A binder for a largely helical surface has to solve two chemical problems at once. It must cover exposed hydrocarbon, from leucine, alanine and valine, while accommodating the charged side chains that lie alongside and would otherwise be surrounded by water. The site considered here, on a phosphopantetheine-binding protein from Kribbella, posed this problem to a nanobody. All structures and outcomes below were computed, and none has been tested by experiment.

The target sequence was: MTDLSTEATSADALLDDLRRHCYRPVLGDAQVGADDDFFALGADSIDLMRVVTAAQDHCRVDIDVAEFFEAPTLRRLAQIVERELAAGRVQAAS

The starting nanobody was: QVQLQESGGGLVQAGGSLRLSCAASGQTSSIIAMGWFRQAPGKEREFVALIFWSTGSTYYADSVQGRFTISRDNAETTVYLQMNSLKPEDTAVYYCAAIALSPDGRRRFIDYWGQGTQVTVSS

The two are predicted to dock like this:
């Protein structure tokens, strides 16, 4: 990616991090769009569980597998992670 | 490194409004969320609000839901907290916070903090 549109917008940072650490170990170096359906990329349910496990370990959050399965996109994974990161900070502030 | 600078604190009557601002500088491309925490004297720091860059999703503590609104500007390096219907129990030092991706591989996320701005709500 050589175009300047990939420069450092905060909007892409979490997606890129999840792609690198959660998607790539399962799917390889394929270019994955944020809204690409996980199963349309040639993966199966075991691969989906590997992504969930990687995301839980990487981000230190609990992920509802059913919620991800409903719309298995990188963007949905990011939404779930964001919600759990917020929840963790609410709890830590008790 | 990310640096955060708060502004907009002050003294306000109960029922009044105040708007806090927080400007981020430095390696802002690593930021995934910004928000606010508060700490009253002798109490533990308390979550107030958070906004995420990727989705624009916002999160609020129950004690401020419906009264406070977090937002960001179009440049997305500044976050605001609009505080309406203020109560004496909202009196605290308000800290801007950012969640950012860690540059080292050991931790995935790092929290950055501002120096704080005082909000005092008189009854």
């Amino acid at each position: 990616m050589t175009d300047l549109s990939t420069e450092a917008t905060s909007a892409d940072a979490l997606l890129d991090d999840l792609r690198r650490h959660c998607y790539r170990p399962v799917l390889g170096d394929a270019q994955v769009g944020a809204d690409d359906d996980f199963f349309a990329l040639g993966a199966d349910s075991i691969d989906l569980m590997r992504v969930v496990t990687a995301a839980q370990d990487h981000c230190r959050v609990d992920i509802d597998v059913a919620e991800f399965f409903e719309a298995p996109t990188l963007r949905r994974l990011a939404q779930i992670v964001e919600r759990e990161l917020a929840a963790g900070r609410v709890q830590a502030a008790s | 490194q990310v640096q955060l600078q708060e502004s907009g604190g002050g003294l306000v009557q109960a029922g009044g409004s105040l708007r806090l601002s927080c400007a981020a500088s430095g390696q802002t491309s690593s930021i995934i969320a910004m928000g606010w925490f508060r700490q009253a004297p002798g109490k533990e720091r308390e979550f107030v609000a958070l906004i995420f860059w990727s989705t624009g999703s916002t999160y609020y503590a129950d004690s401020v839901q419906g009264r406070f609104t977090i937002s960001r500007d179009n440049a997305e390096t500044t976050v605001y907290l609009q505080m309406n219907s203020l109560k004496p129990e909202d009196t605290a030092v308000y800290y801007c916070a950012a969640i950012a991706l860690s540059p080292d591989g050991r931790r995935r996320f790092i929290d950055y903090w501002g120096q704080g701005t005082q909000v005092t709500v008189s009854s």

Residues are numbered sequentially along each chain, without an antibody numbering scheme. In the starting model, the nanobody's binding loops, CDR1, CDR2 and CDR3, met the target around Leu14, His58 and the helical stretch from Gln79 to Val90, with framework Phe47 resting on target Val90. Each round mutated the best nanobody so far, called the parent sequence, and compared the variant with it.

Round 1 combined p.Phe52Ile in CDR2 with p.Leu101Pro in CDR3, and the variant scored far below the parent sequence. Binder Phe52 had lain against target Glu82, Leu85 and Ala86, and binder Leu101 against target Ala13 and Asp17. The variant could not be placed with confidence. Losing a flat ring or constraining the loop with proline might each have been responsible.

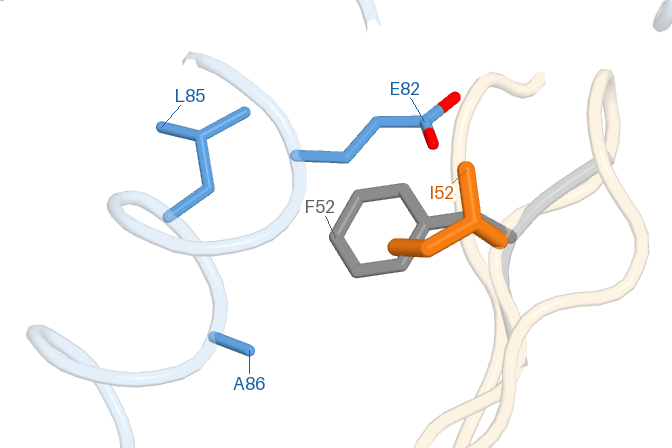
The p.Phe52Ile mutation laid onto the parent's pose near target Glu82, Leu85 and Ala86, with the old side chain gray, the new one orange and target residues blue. These views use one predicted model apiece and draw its polar contacts as dashes; only those that persist from model to model count as bonds in the text.

In round 2, p.Phe52Leu and p.Tyr59Gly together came out far behind in the prediction. Both removed aromatic rings from CDR2 that had touched target Ala86, and no reliable pose remained. Leucine is hydrophobic but shaped differently from phenylalanine, while glycine offers no side chain at all. Their separate effects could not be distinguished.

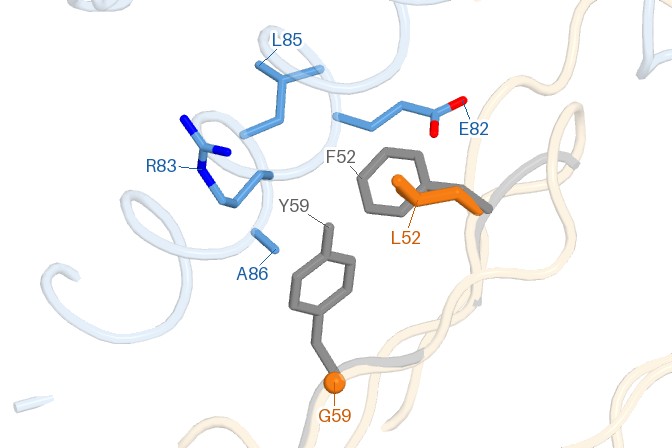
The p.Phe52Leu and p.Tyr59Gly mutations laid onto the parent's pose near target Glu82, Arg83, Leu85 and Ala86.

With p.Phe109Asn in round 3, the modelled interface deteriorated. The CDR3 phenylalanine had covered a nonpolar patch formed by target Leu14, Cys59 and Leu85. Asparagine lost Leu14 and only grazed target Cys59, Leu85 and Arg89, suggesting that a small polar amide could not fill this space.

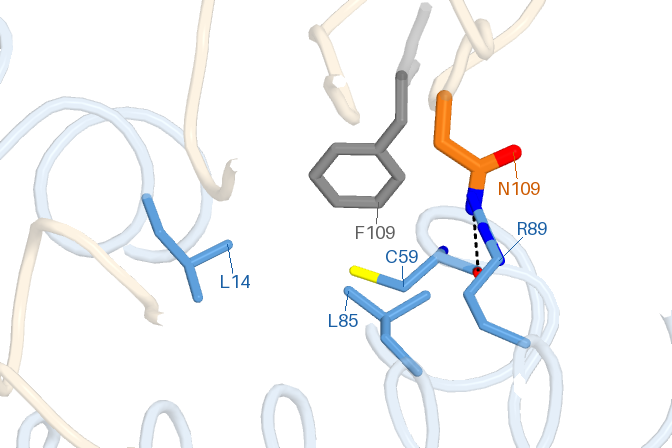
The p.Phe109Asn mutation with target Leu14, Cys59, Leu85 and Arg89.

Round 4 introduced p.Asp111Glu, which scored far below the parent sequence. Binder Asp111, in CDR3, had formed a salt bridge with target Arg89, whereas the variant had no dependable pose. Glutamate keeps the charge and adds just one methylene group, so the position of the carboxylate probably mattered.

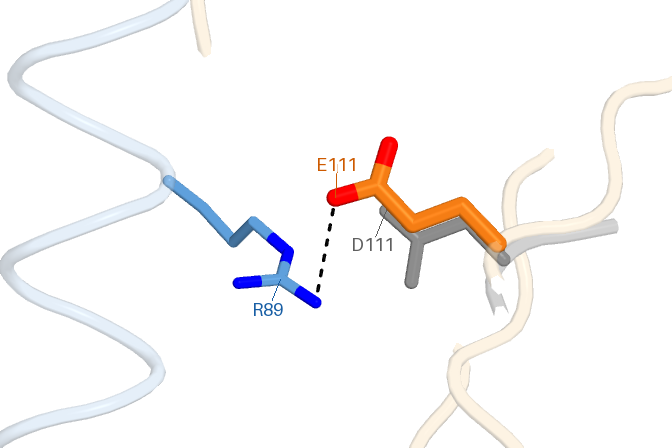
The p.Asp111Glu mutation with target Arg89.

The pairing of p.Thr55Gly and p.Asp111Ser in round 5 fell far behind. In CDR2, Thr55 had touched target Gln79 and Glu82 and hydrogen-bonded to the latter. The mutations removed both its side chain and the charge facing target Arg89, leaving the binder's placement uncertain. This round alone could not apportion the loss.

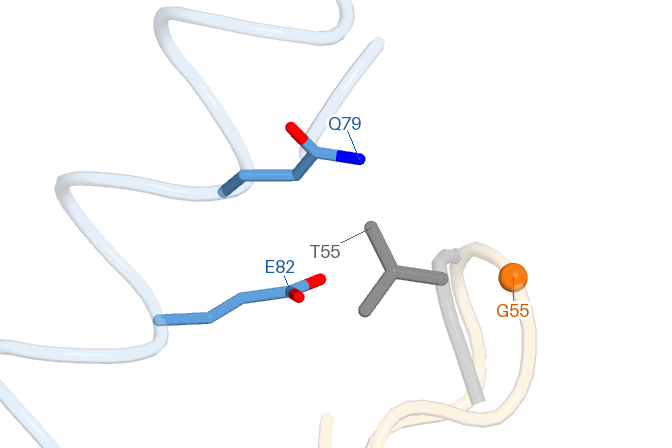
The p.Thr55Gly mutation with target Gln79 and Glu82.

In round 6, p.Ile99Ala came out behind in the prediction. Binder Ile99, in CDR3, had packed against target Arg89, and with alanine the complex was no longer confidently modelled. Arginine has a hydrocarbon stem as well as a charged tip, and a methyl group may have been too small to support it.

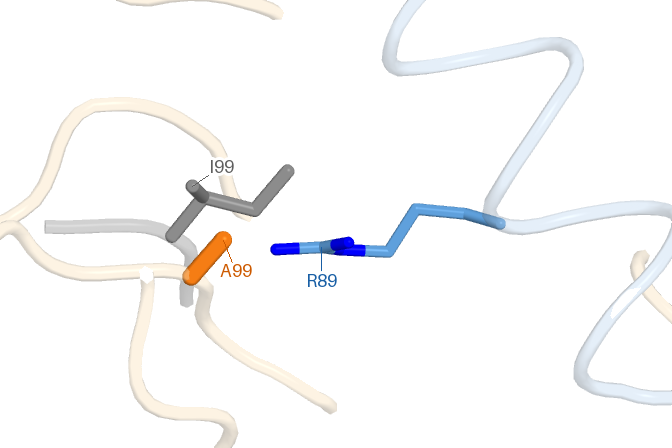
The p.Ile99Ala mutation with target Arg89.

Round 7 tested p.Phe52Met alone, and the modelled interface deteriorated sharply. No convincing pose replaced the one in which the ring had met target Glu82, Leu85 and Ala86. Methionine is sizeable and nonpolar but flexible, so the result suggested a need for the ring's rigid, broad face.

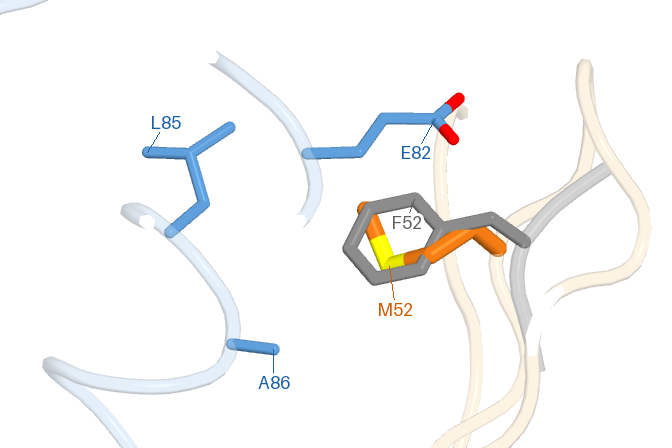
The p.Phe52Met mutation with target Glu82, Leu85 and Ala86.

The p.Leu101Gln variant of round 8 scored far below the parent sequence. Leucine had rested on target Ala13 and Asp17, while glutamine yielded no trustworthy arrangement. Although an amide could in principle hydrogen-bond to aspartate, compact nonpolar packing appeared to suit this spot better.

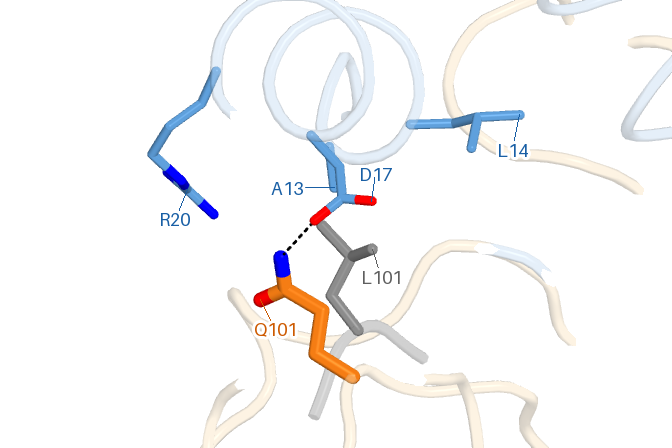
The p.Leu101Gln mutation with target Ala13, Leu14, Asp17 and Arg20.

Round 9 brought p.Trp53Gln, which finished about level with the parent sequence and was not retained. The CDR2 tryptophan had touched target Ser10, and glutamine made no consistent contact. Despite its size, this ring seemed to contribute little from the edge of the site.

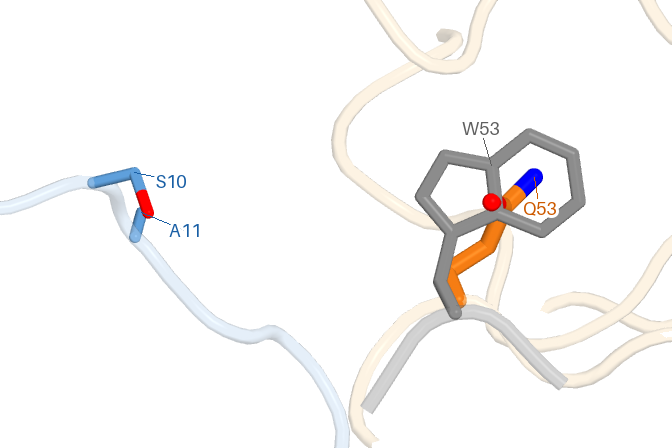
The p.Trp53Gln mutation with target Ser10 and Ala11.

In round 10, p.Asp111Ser by itself came out far behind. Neutral serine could not reproduce the salt bridge to target Arg89, and the pose became uncertain. This mutation was therefore sufficient for a loss like that of round 5. Taken with the glutamate result, it implied that both charge and length mattered.

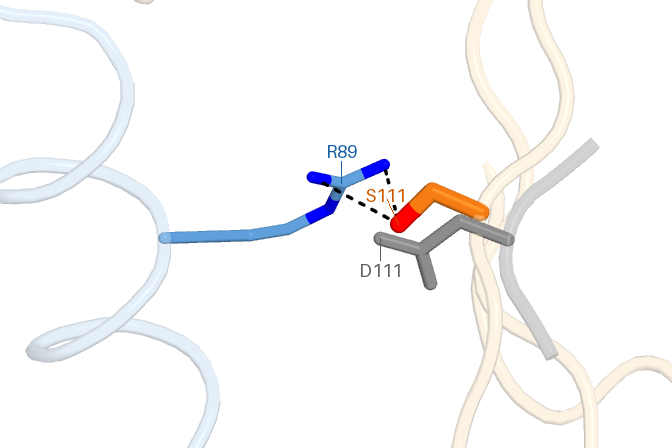
The p.Asp111Ser mutation with target Arg89.

The modelled interface deteriorated greatly with p.Ile32Asp in round 11. Binder Ile32, in CDR1, had packed against target Leu14, and the variant had no credible placement. A carboxylate pressed against leucine would give up water without gaining a polar partner, a likely source of the penalty.

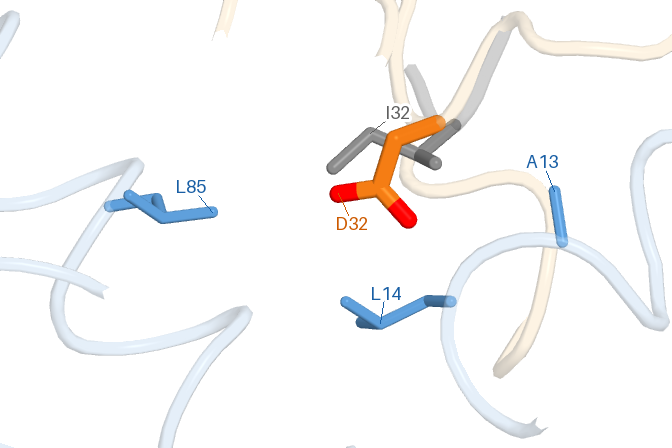
The p.Ile32Asp mutation laid onto the parent's pose near target Ala13, Leu14 and Leu85.

Round 12 tried p.Ile99Trp, which scored far below the parent sequence. Tryptophan can stack on arginine, but here the isoleucine's contact with target Arg89 gave way to an unresolved pose. Since alanine had also fallen behind, the space probably suited a side chain of intermediate size.

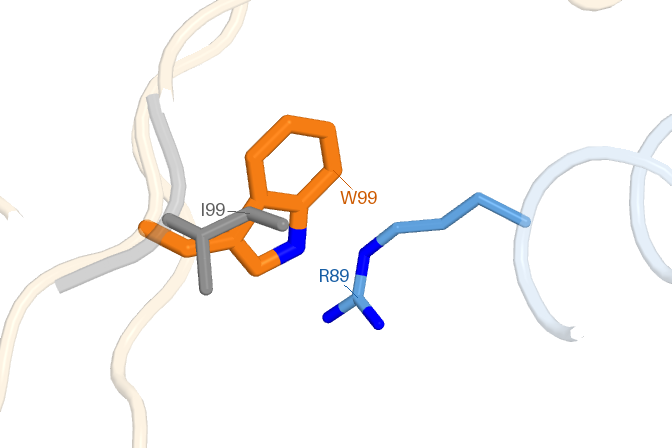
The p.Ile99Trp mutation laid onto the parent's pose near target Arg89.

In round 13, p.Ile32Met fell far behind in the prediction. Methionine preserved the nonpolar character facing target Leu14, yet the binder could not be positioned reliably. Hydrophobicity was evidently insufficient, and isoleucine's compact, branched shape may have fitted the target or steadied CDR1.

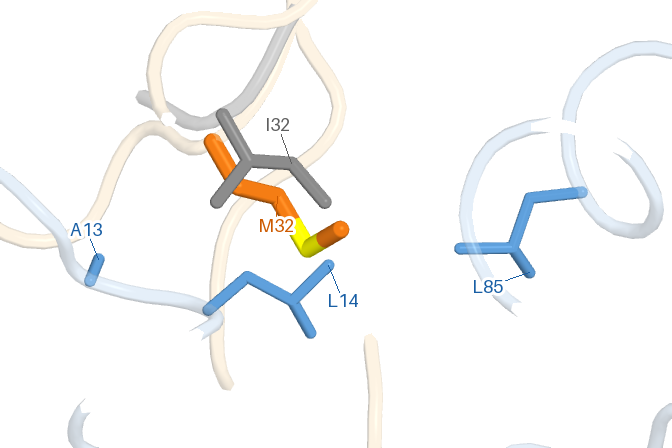
The p.Ile32Met mutation with target Ala13, Leu14 and Leu85.

Round 14 joined p.Phe52Asn with p.Ser54Lys, and the pair scored far below the parent sequence. Binder Ser54, in CDR2, had only brushed target Ala11, Leu15, Ala78 and Glu82, and the variant lacked a dependable pose. Losing the Phe52 ring could explain the result, given round 7, so the effect of lysine remained unknown.

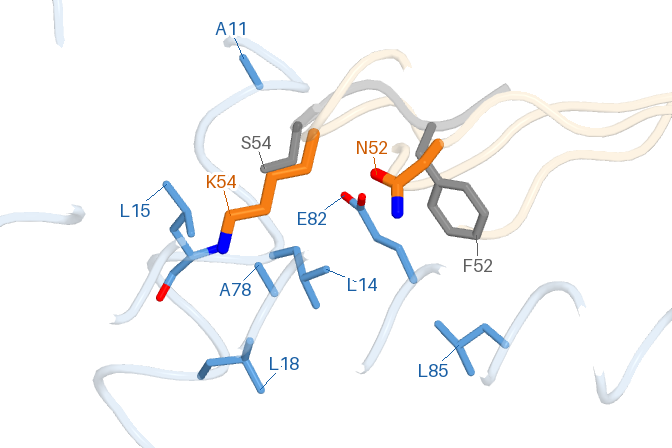
The p.Phe52Asn and p.Ser54Lys mutations laid onto the parent's pose near target Ala11, Leu15, Ala78, Glu82 and Leu85.

With p.Thr55Val in round 15, the prediction was essentially unchanged, and the parent sequence stayed. Valine, which replaces threonine's hydroxyl with a methyl group, lost the hydrogen bond to target Glu82 but packed against target Ala78, Gln79 and Glu82. Either the bond was worth little or the added packing offset it.

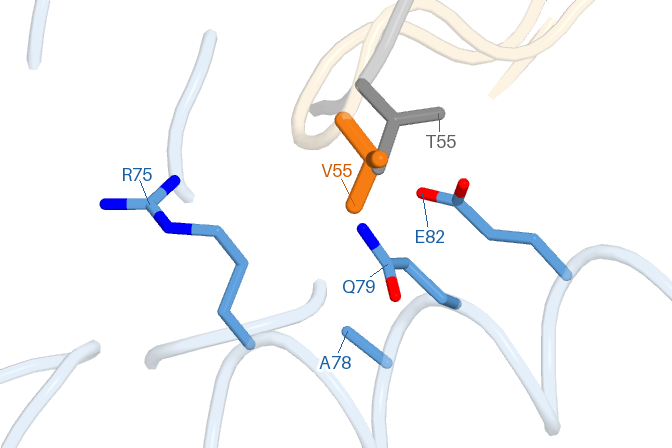
The p.Thr55Val mutation with target Arg75, Ala78, Gln79 and Glu82.

Round 16 examined p.Thr55Gly alone, which also came out about even and was not kept. Glycine held no steady contact with the target, so threonine's packing and hydrogen bond both appeared dispensable. The loss in round 5 could now be attributed mainly to p.Asp111Ser.

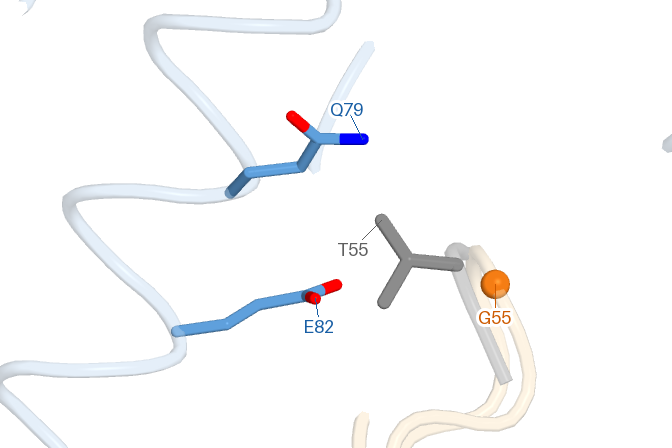
The p.Thr55Gly mutation with target Gln79 and Glu82.

In round 17, p.Tyr59Phe improved the modelled interface and was carried into a new parent sequence. Binder Tyr59 had packed on target Ala86, and phenylalanine kept that contact while adding target Arg83. Removing the hydroxyl may have let the ring settle closer to the helix without burying a polar group.

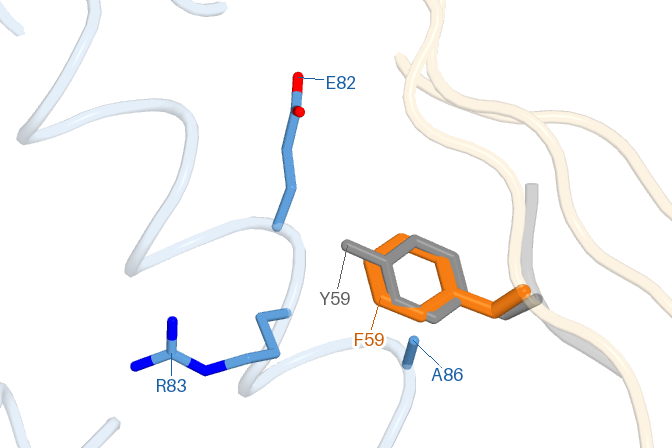
The p.Tyr59Phe mutation with target Glu82, Arg83 and Ala86.

Round 18 added p.Ser54Ala and p.Arg108Asn, and the variant scored far above the parent sequence, which it replaced. In that parent, binder Ser54 had touched target Leu15. Alanine packed against target Leu14 and Leu15 and made backbone hydrogen bonds to target Asp12 and Glu82, while binder Thr55 gained a backbone hydrogen bond to Glu82.

In CDR3, Arg108 had bonded to target His58 in the starting model, but in this parent it lay close to the like charge of target Arg60. Asparagine removed that pairing, hydrogen-bonded to target Asp17 and His58, and packed on His58. Closer seating of CDR2 and relief of repulsion were both plausible causes, but neither mutation was tested alone.

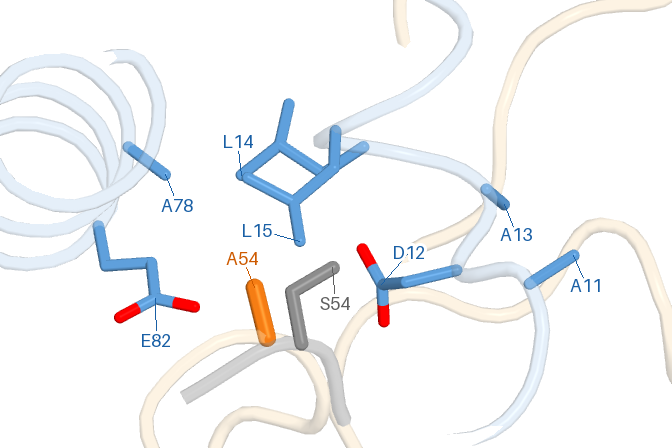
The p.Ser54Ala mutation with target Asp12, Leu14, Leu15 and Glu82.

In round 19, p.Ile32Met with p.Ala54Arg came out far behind the new parent sequence. Binder Ile32 had been packing on target Ala13 and Leu14, and Ala54 had sat tightly against the target, but the variant had no reliable pose. Arginine may have crowded that close approach, although methionine alone had caused a large loss in round 13.

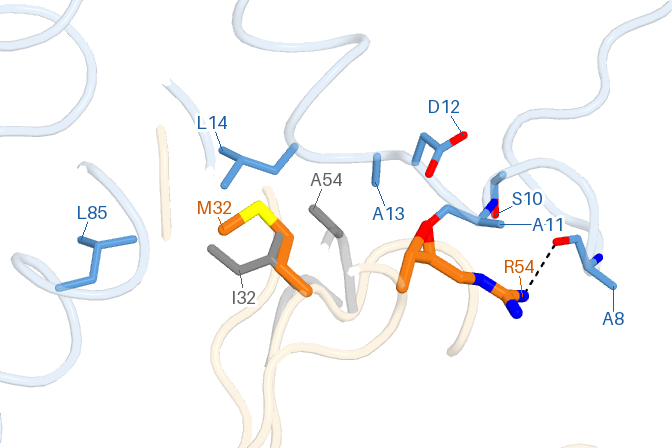
The p.Ile32Met and p.Ala54Arg mutations with target Asp12, Ala13, Leu14 and Leu85.

The best design overall was thus that of round 18, carrying p.Ser54Ala, p.Tyr59Phe and p.Arg108Asn. It scored far above the starting nanobody and had a confidently predicted interface.

Its sequence was: QVQLQESGGGLVQAGGSLRLSCAASGQTSSIIAMGWFRQAPGKEREFVALIFWATGSTFYADSVQGRFTISRDNAETTVYLQMNSLKPEDTAVYYCAAIALSPDGRRNFIDYWGQGTQVTVSS

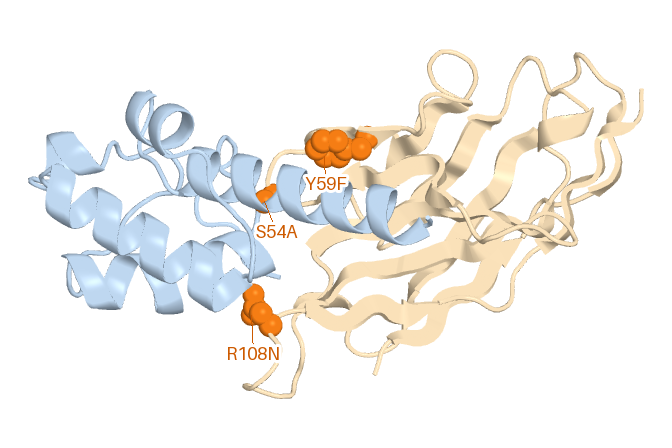
The whole final complex, with the target pale blue, the binder pale orange and the side chains that differ from the start as orange spheres.

Against this target, the predictions favored nonpolar side chains of particular shapes. Binder Phe52 lay across target Glu82, Leu85 and Ala86, Phe109 covered target Leu14, Cys59 and Leu85, and Ile32 and Leu101 fitted around target Ala13. Target Arg89 was best served by the short acid Asp111 together with the medium-sized Ile99. Framework Phe37 and Phe47 and CDR2 Leu50 also made contact, but were never varied.

The predictions further favored phenylalanine over tyrosine at binder position 59, facing target Arg83 and Ala86. As a pair, they favored a small alanine at 54, whose backbone reached target Asp12 and Glu82, and a neutral asparagine at 108, bonding to target Asp17 and His58. Binder positions 53 and 55 tolerated the substitutions tried.

The changes to avoid, by these predictions, were polar replacements at binder positions 32, 101 and 109, flexible methionine at 32 or 52, a much smaller or larger residue at 99, and a longer or uncharged one at 111. Positive charge near target Arg60 was a possible further liability.